A tryptophan on a helix of the target lay under the first binding loop of the starting nanobody (VHH). The target was a polymerase nucleotidyl transferase domain-containing protein from Methylobacteriaceae. Nothing was measured in a lab: every structure and every outcome here was computed.

Target sequence: MTTPASVAELVPATAEYPALKTLLEWIEAVYVLEDVLLFGSRAKGSADPDNDWDILVVLPDNADERLLDPLLGYETQRGSGVYADVLCSLKSEFLSDLTVANSRTRDIAGHAVCVFSR

Starting nanobody: QLQLVETGGGLVKPGGSLRLSCVVSGFPVSIFWMAWVRQAPGKELEWVSSILSIVDLIYYEDSVKGRFTISTDNAKNTLYLQMSSLKPEDTAVYYCARAKPDGVTDVSYFDHWGQGTQVTVSS

Predicted starting complex, target first:
Amino acid sequence: MTTPASVAELVPATAEYPALKTLLEWIEAVYVLEDVLLFGSRAKGSADPDNDWDILVVLPDNADERLLDPLLGYETQRGSGVYADVLCSLKSEFLSDLTVANSRTRDIAGHAVCVFSR
Amino acid sequence: QLQLVETGGGLVKPGGSLRLSCVVSGFPVSIFWMAWVRQAPGKELEWVSSILSIVDLIYYEDSVKGRFTISTDNAKNTLYLQMSSLKPEDTAVYYCARAKPDGVTDVSYFDHWGQGTQVTVSS
């Protein structure tokens, strides 16, 4: 199995989400990242208007480990105009977890869409 | 509108201290890479220090290590540079900037700049 150039190769791209504009700009300015995925009810098309946005930021494997701190994700979404759960994963950890039956990563990959790719 | 405004520069004798401030509007300093850059007369821009304050990531250029301290006051949305043990070689215009995460110590990756404040270290 060849290693994909980016996680974006594994999920569909979708139309832009205007509500995420500020959040995505801030994520791009805060993180050294490869891809940003949307998952959960908003990606499945089943969301109520009040549901939070579920975001996964895929980082290069050489990212400083302090960028994985959940506080950075929480503070990045705070004040961005939406309520979002911003999670991070290293690329290699994402790809490794895809091989684990019933992993959260495998579930995410089954319905996620790419909203930004570098 | 994004705006960065530096203050606190002035004339100081060698060995003295100054504290520079950069008041930021338009984005929260706590979650963005912020930097100080200086330009001595007739010289190129020289990166001085960078901070991502929310996770306490801080870098200094070698010649200022131990003498300069970068910090933020997130409630005031303000970036600081505390300069101590100042030398004539520190004479420069000091700029506050926001750095792209791809190059937090490389001035070519800085996307928003203040107008600068003059620091002069002279006997």
């Amino acid at each position: 199995m060849t290693t994909p150039a980016s996680v974006a190769e594994l999920v569909p791209a979708t139309a832009e989400y205007p509500a995420l504009k500020t959040l995505l700009e801030w994520i791009e300015a805060v993180y050294v990242l490869e891809d940003v995925l949307l998952f959960g009810s908003r990606a499945k098309g089943s969301a109520d208007p009040d549901n939070d946005w579920d975001i996964l930021v895929v980082l290069p494997d050489n990212a400083d480990e302090r960028l994985l701190d959940p506080l950075l994700g929480y503070e990045t979404q705070r004040g961005s105009g939406v309520y979002a759960d911003v999670l991070c994963s290293l690329k290699s950890e994402f790809l490794s977890d895809l091989t684990v039956a019933n992993s959260r990563t495998r579930d995410i990959a089954g319905h996620a869409v790419c909203v930004f790719s570098r | 509108q994004l705006q960065l405004v530096e203050t606190g520069g002035g004339l100081v004798k060698p060995g003295g201290s100054l504290r520079l401030s950069c008041v930021v509007s338009g984005f929260p300093v706590s979650i963005f890479w912020m930097a100080w850059v200086r330009q001595a007369p007739g010289k190129e821009l020289e990166w001085v220090s960078s901070i991502l304050s929310i996770v306490d990531l801080i870098y200094y250029e070698d010649s200022v290590k131990g003498r300069f301290t970068i910090s933020t006051d997130n409630a005031k949305n303000t970036l600081y540079l505390q300069m101590s043990s100042l030398k004539p070689e520190d004479t420069a215009v000091y700029y506050c900037a926001r750095a792209k995460p791809d190059g937090v110590t490389d001035v070519s990756y800085f996307d928003h700049w203040g107008q600068g404040t003059q620091v002069t270290v002279s006997s």

Residues were numbered sequentially along each chain, not by an antibody scheme. In the binder's CDR1, Pro28 and Phe32 rested against that tryptophan, Trp26, while Ile31 met target Val30, Glu75 and Thr76. In CDR2, Ile54 lay against target Leu71 and Glu75, and binder residues 55 to 57 gathered around target Arg66. Pro101 of CDR3 covered the target from Ala29 to Val32. This design was the first baseline, the running best from which each mutant was made.

## Mutant 1: positions 31 and 52

With p.Ile31Leu/p.Leu52Phe, predicted affinity was lower. Binder Ile31 had fitted against target Val30, Glu75 and Thr76, and binder Leu52 had only grazed target Leu67. The mutant could not be placed reliably, so its contacts were unknown. Shifting the side-chain branch at 31 may have spoiled the fit, or the ring at 52 may have crowded the interface. Neither edit was kept.

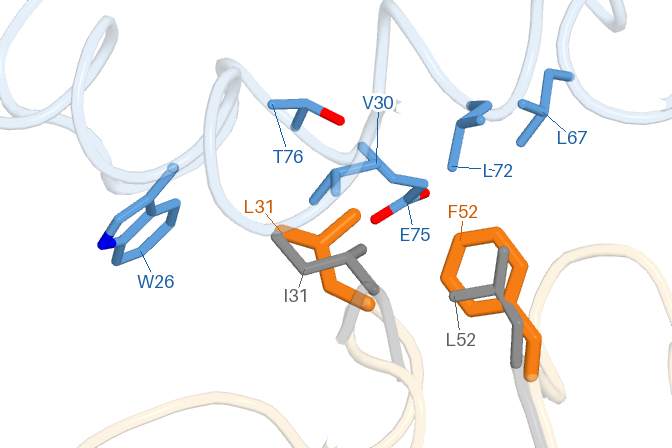
Binder edits p.Ile31Leu/p.Leu52Phe, with old side chains in gray, new ones in orange, and target Trp26, Val30, Leu67, Leu72, Glu75 and Thr76 in blue. Here and below, any dashes link polar atoms that lie close in one sampled model; the discussion ignores those that don't recur across predictions.

## Mutant 2: positions 57 and 102

The pair p.Leu57Val/p.Asp102Lys lowered predicted affinity and was dropped. Binder Leu57 had leaned on target Asp64 and Arg66, while binder Asp102 had just reached target Val32 and Arg118. No trustworthy complex emerged. Valine offered less reach, and lysine put a positive charge near an arginine, so either could have been responsible.

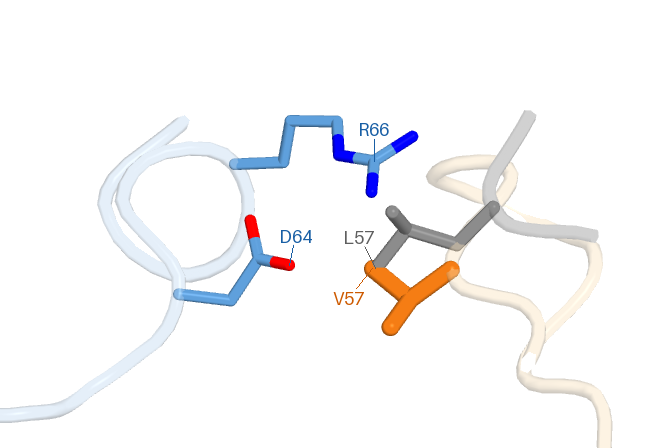
Binder edit p.Leu57Val beside target Asp64 and Arg66.

## Mutant 3: positions 28 and 57

For p.Pro28Asn/p.Leu57Asn, predicted affinity came out lower, and the baseline stayed. Binder Pro28 had lain against target Trp26, and binder Leu57 against target Asp64 and Arg66. Both edits replaced a nonpolar contact surface with a polar amide, which is costly to bury without hydrogen-bond partners. That was a plausible cause, though the mutant's position on the target was uncertain.

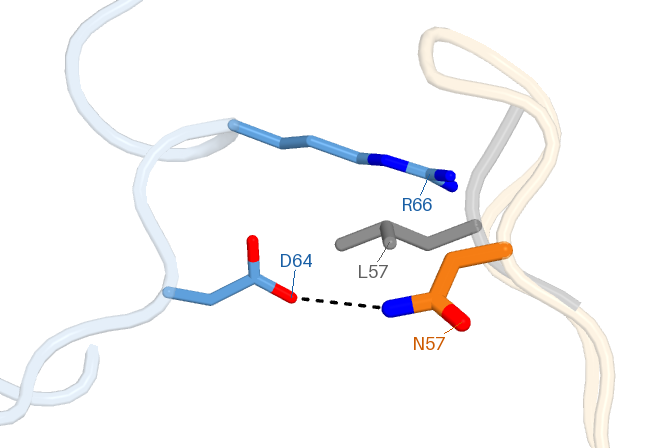
Binder edit p.Leu57Asn with target Asp64 and Arg66.

## Mutant 4: position 99

On its own, p.Ala99Asp gave lower predicted affinity and was discarded. Binder Ala99 had made only glancing contact with target Ala29, and the mutant had no dependable pose. A larger, charged side chain at the base of CDR3 may have disturbed the loop that presented Pro101.

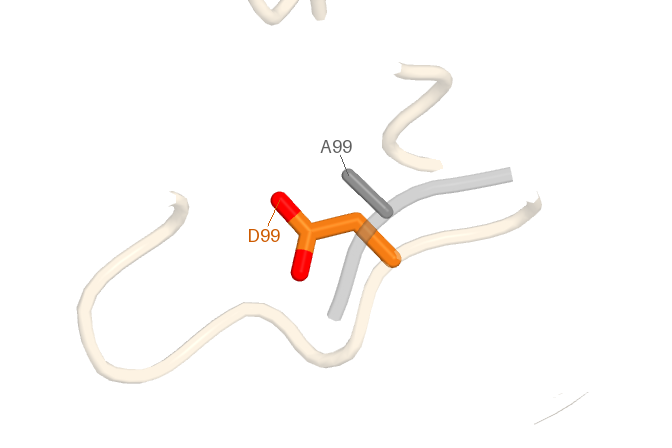
Binder edit p.Ala99Asp, with no target residue near enough to draw.

## Mutant 5: positions 56 and 57

After p.Asp56Gln/p.Leu57Tyr, predicted affinity was lower. In the baseline, binder Asp56 had formed a backbone hydrogen bond with target Arg66, and binder Leu57 had touched that arginine and target Asp64. The new contacts could not be established. Tyrosine may have been too bulky here, although its effect could not be separated from that of glutamine. Both edits were left behind.

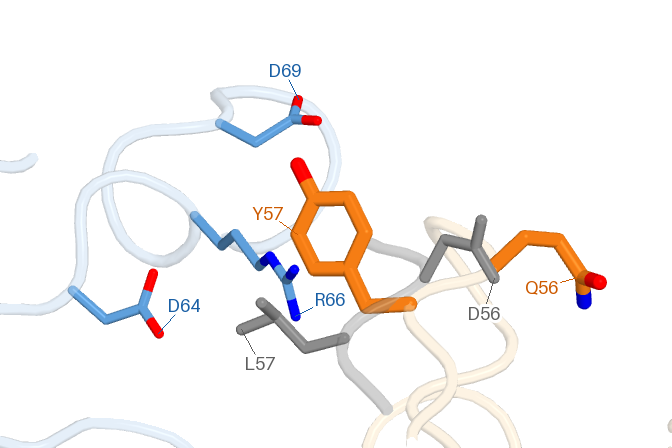
Binder edits p.Asp56Gln/p.Leu57Tyr near target Asp64, Arg66 and Asp69.

## Mutant 6: position 57

The edit p.Leu57Ile gave higher predicted affinity, and this mutant became the baseline. Like leucine, isoleucine sat against target Asp64 and Arg66. The differences lay elsewhere: binder Trp33 gained a hydrogen bond to the backbone of target Val30, binder Tyr59 gained one to target Asp64, and binder Val55 lost its packing against target Arg66. Isoleucine has the same size but branches closer to the backbone, which may have settled CDR2 in a way that favored those bonds.

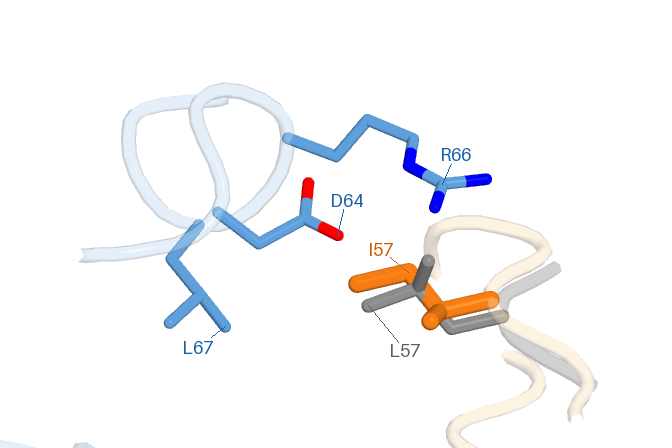
Binder edit p.Leu57Ile among target Asp64, Arg66 and Leu67.

## Mutant 7: positions 100 and 102

Predicted affinity for p.Lys100Arg/p.Asp102Glu was about unchanged, and the baseline stood. Neither lysine nor arginine at binder position 100 engaged the target consistently. Binder Asp102 formed a salt bridge with target Arg118 in this baseline, and glutamate preserved it. Both edits conserved charge, which probably explained the small effect.

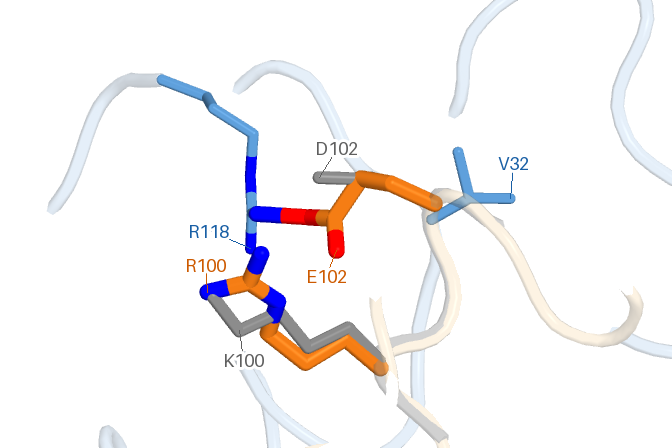
Binder edits p.Lys100Arg/p.Asp102Glu with target Val32 and Arg118.

## Mutant 8: positions 57 and 101

Combining p.Ile57Asp/p.Pro101Met made predicted affinity far lower. Binder Ile57 had contacted target Asp64 and Arg66, and binder Pro101 had spanned target Ala29, Val30, Tyr31 and Val32. No reliable arrangement was found for the mutant. The new aspartate may have been repelled by target Asp64, while flexible methionine removed a ring that probably shaped CDR3. The loss could not be assigned to one edit, and neither was retained.

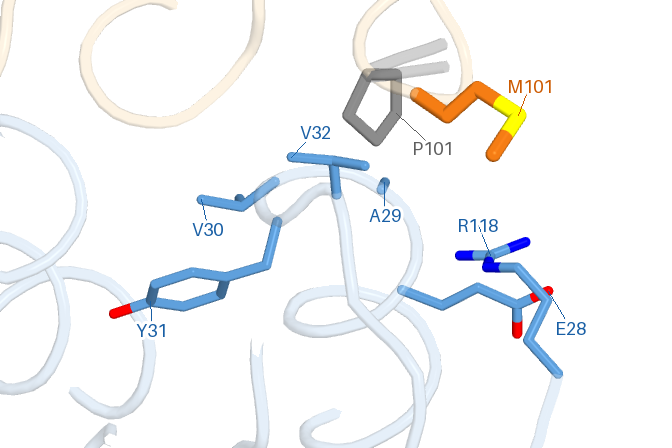
Binder edit p.Pro101Met, overlaid on the baseline's pose, with target Glu28 to Val32 and Arg118.

## Mutant 9: positions 57 and 107

The p.Ile57Leu/p.Val107Pro mutant had lower predicted affinity and was set aside. Leucine still met target Asp64 and Arg66, but the hydrogen bonds from binder Trp33 and Tyr59 vanished, and binder Val55 returned to target Arg66. Binder position 107 had no lasting contact before or after. This reversal of the changes in mutant 6 pointed to position 57 as the likely cause.

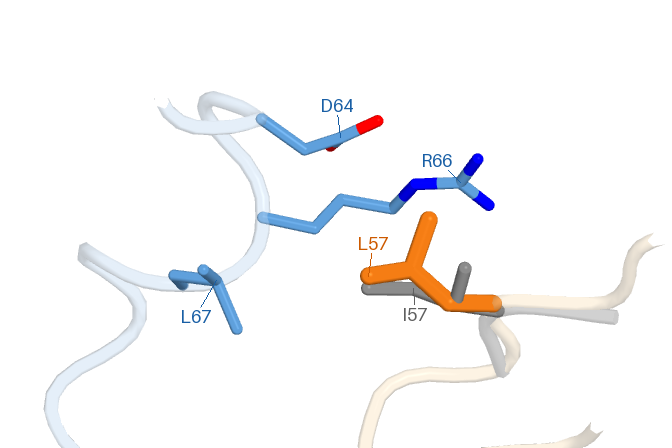
Binder edit p.Ile57Leu next to target Asp64, Arg66 and Leu67.

## Mutant 10: positions 56 and 102

With p.Asp56Gly/p.Asp102Glu, predicted affinity stayed roughly level, so the baseline remained. Binder Gly56 only brushed target Arg66, where aspartate had made a backbone hydrogen bond. Binder Glu102 kept the salt bridge to target Arg118, and binder Ile31 slipped off target Thr76. The lost contacts apparently mattered little.

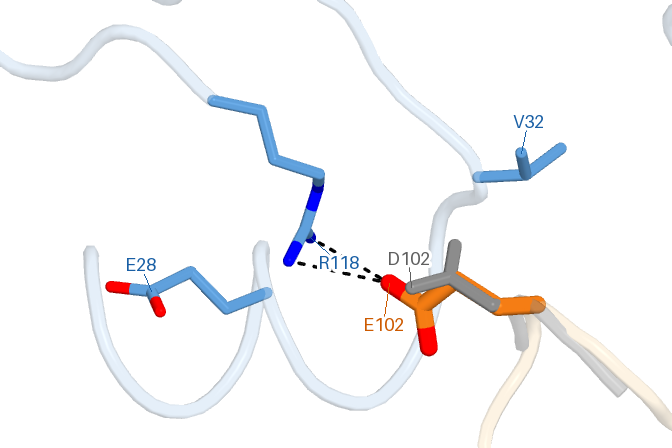
Binder edit p.Asp102Glu near target Glu28, Val32 and Arg118.

## Mutant 11: position 100

Alone, p.Lys100Arg left predicted affinity much the same and was not adopted. Neither side chain held a stable contact with the target. The salt bridge between binder Asp102 and target Arg118 disappeared, suggesting that this baseline did not depend heavily on it.

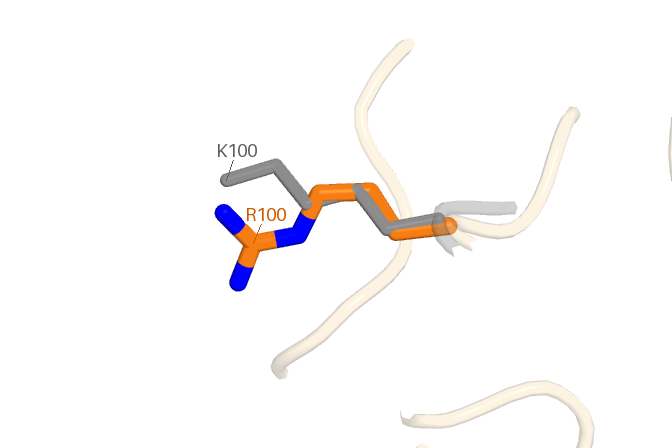
Binder edit p.Lys100Arg, with no target residue within drawing range.

## Mutant 12: position 102

The single edit p.Asp102Glu made no clear difference to predicted affinity. Glutamate, longer by one methylene, paired with target Arg118 as aspartate had, while binder Ile31 lost contact with target Thr76. Either acid seemed able to reach the flexible arginine, and the baseline kept aspartate.

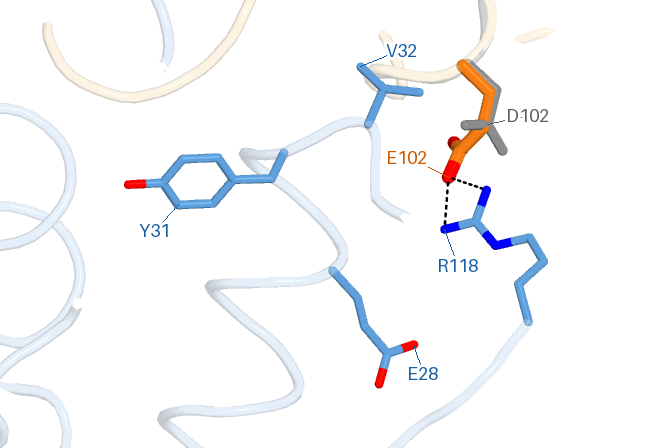
Binder edit p.Asp102Glu with target Glu28, Tyr31, Val32 and Arg118.

## Mutant 13: position 56

For p.Asp56Gly, predicted affinity was similar to that of the baseline, which stayed in place. The backbone hydrogen bond with target Arg66 survived removal of the side chain. Binder position 56 therefore appeared to work through its main chain more than its charge.

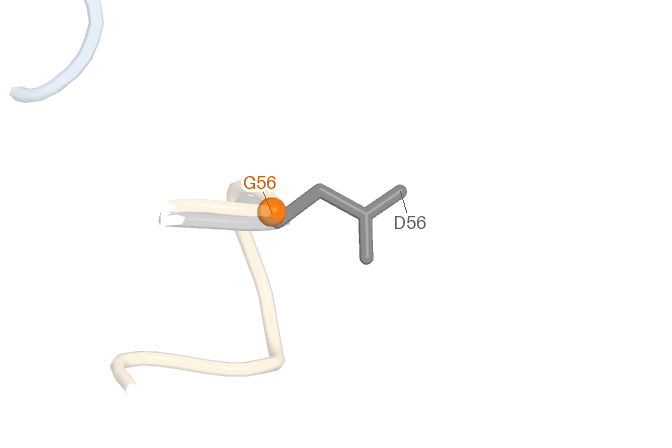
Binder edit p.Asp56Gly, with no target residue close enough to show.

## Mutant 14: positions 52 and 102

With p.Leu52Ser/p.Asp102Glu, predicted affinity was far higher, and both edits entered the baseline. Binder Leu52 had skimmed target Leu67 and Leu72, whereas serine made no persistent contact. Binder Glu102 kept the salt bridge and now also lay along target Arg118.

The neighboring contacts shifted too. Binder Ile54 gained target Val30 and Thr76, binder Phe32 exchanged target Val30 for Glu25, and binder Ile31 left target Glu75 and Thr76. Because p.Asp102Glu alone had been neutral, the gain appeared to require Ser52, by itself or together with the glutamate. The smaller side chain may have made room for Ile54 to settle between the target's helices.

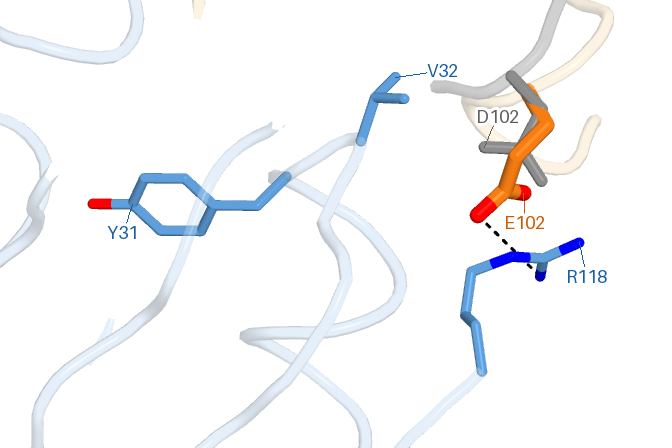
Binder edit p.Asp102Glu beside target Tyr31, Val32 and Arg118.

## Mutant 15: positions 100 and 107

Adding p.Lys100Arg/p.Val107Pro left predicted affinity essentially unchanged, and neither edit was carried forward. Neither binder position made sustained contact with the target, before or after. Tolerance of proline here supported the inference that mutant 9 had suffered from its leucine.

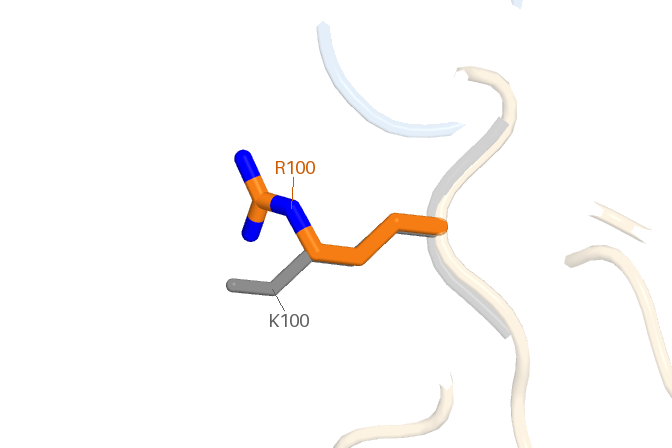
Binder edit p.Lys100Arg, with the target too distant to draw.

## What the predictions favored

The best design was mutant 14, carrying p.Leu52Ser/p.Leu57Ile/p.Asp102Glu relative to the start. Its predicted affinity was far higher than that of the starting nanobody, and its interface was modelled with confidence.

Final nanobody: QLQLVETGGGLVKPGGSLRLSCVVSGFPVSIFWMAWVRQAPGKELEWVSSISSIVDIIYYEDSVKGRFTISTDNAKNTLYLQMSSLKPEDTAVYYCARAKPEGVTDVSYFDHWGQGTQVTVSS

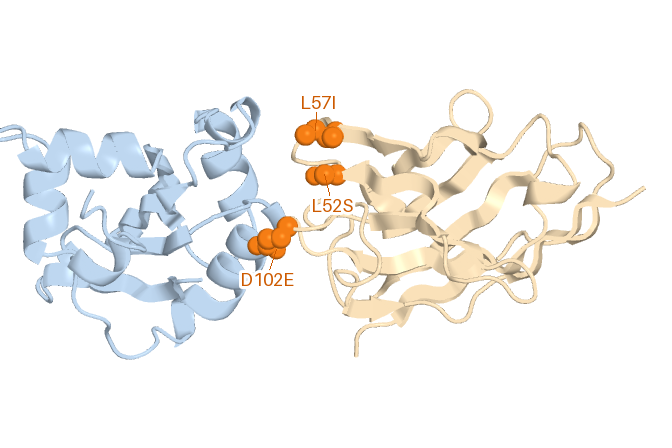
The whole final complex, with the target in pale blue, the binder in pale orange, and the side chains from p.Leu52Ser/p.Leu57Ile/p.Asp102Glu as orange spheres.

The predictions favored nonpolar side chains against the target's helices. Binder Pro28, Ile31 and Phe32 surrounded target Trp26, binder Ile54 bridged target Val30, Leu72, Glu75 and Thr76, and binder Pro101 covered target Ala29 and Tyr31. Target Arg66 was held by backbone hydrogen bonds with binder Val55 and Asp56, and by packing from binder Val55 and Ile57.

On the binder, the clearest preferences were isoleucine over leucine at 57 and a small serine at 52, the latter tested only alongside Glu102. An acid at 102 suited target Arg118, while Gly56, Arg100 and Pro107 were tolerated without benefit. The predictions argued against Asp99. They also disfavored Leu31, Phe52, Asn28, Gln56, Met101, Lys102, and valine, asparagine, tyrosine or aspartate at 57, although each of these was seen only as part of a pair.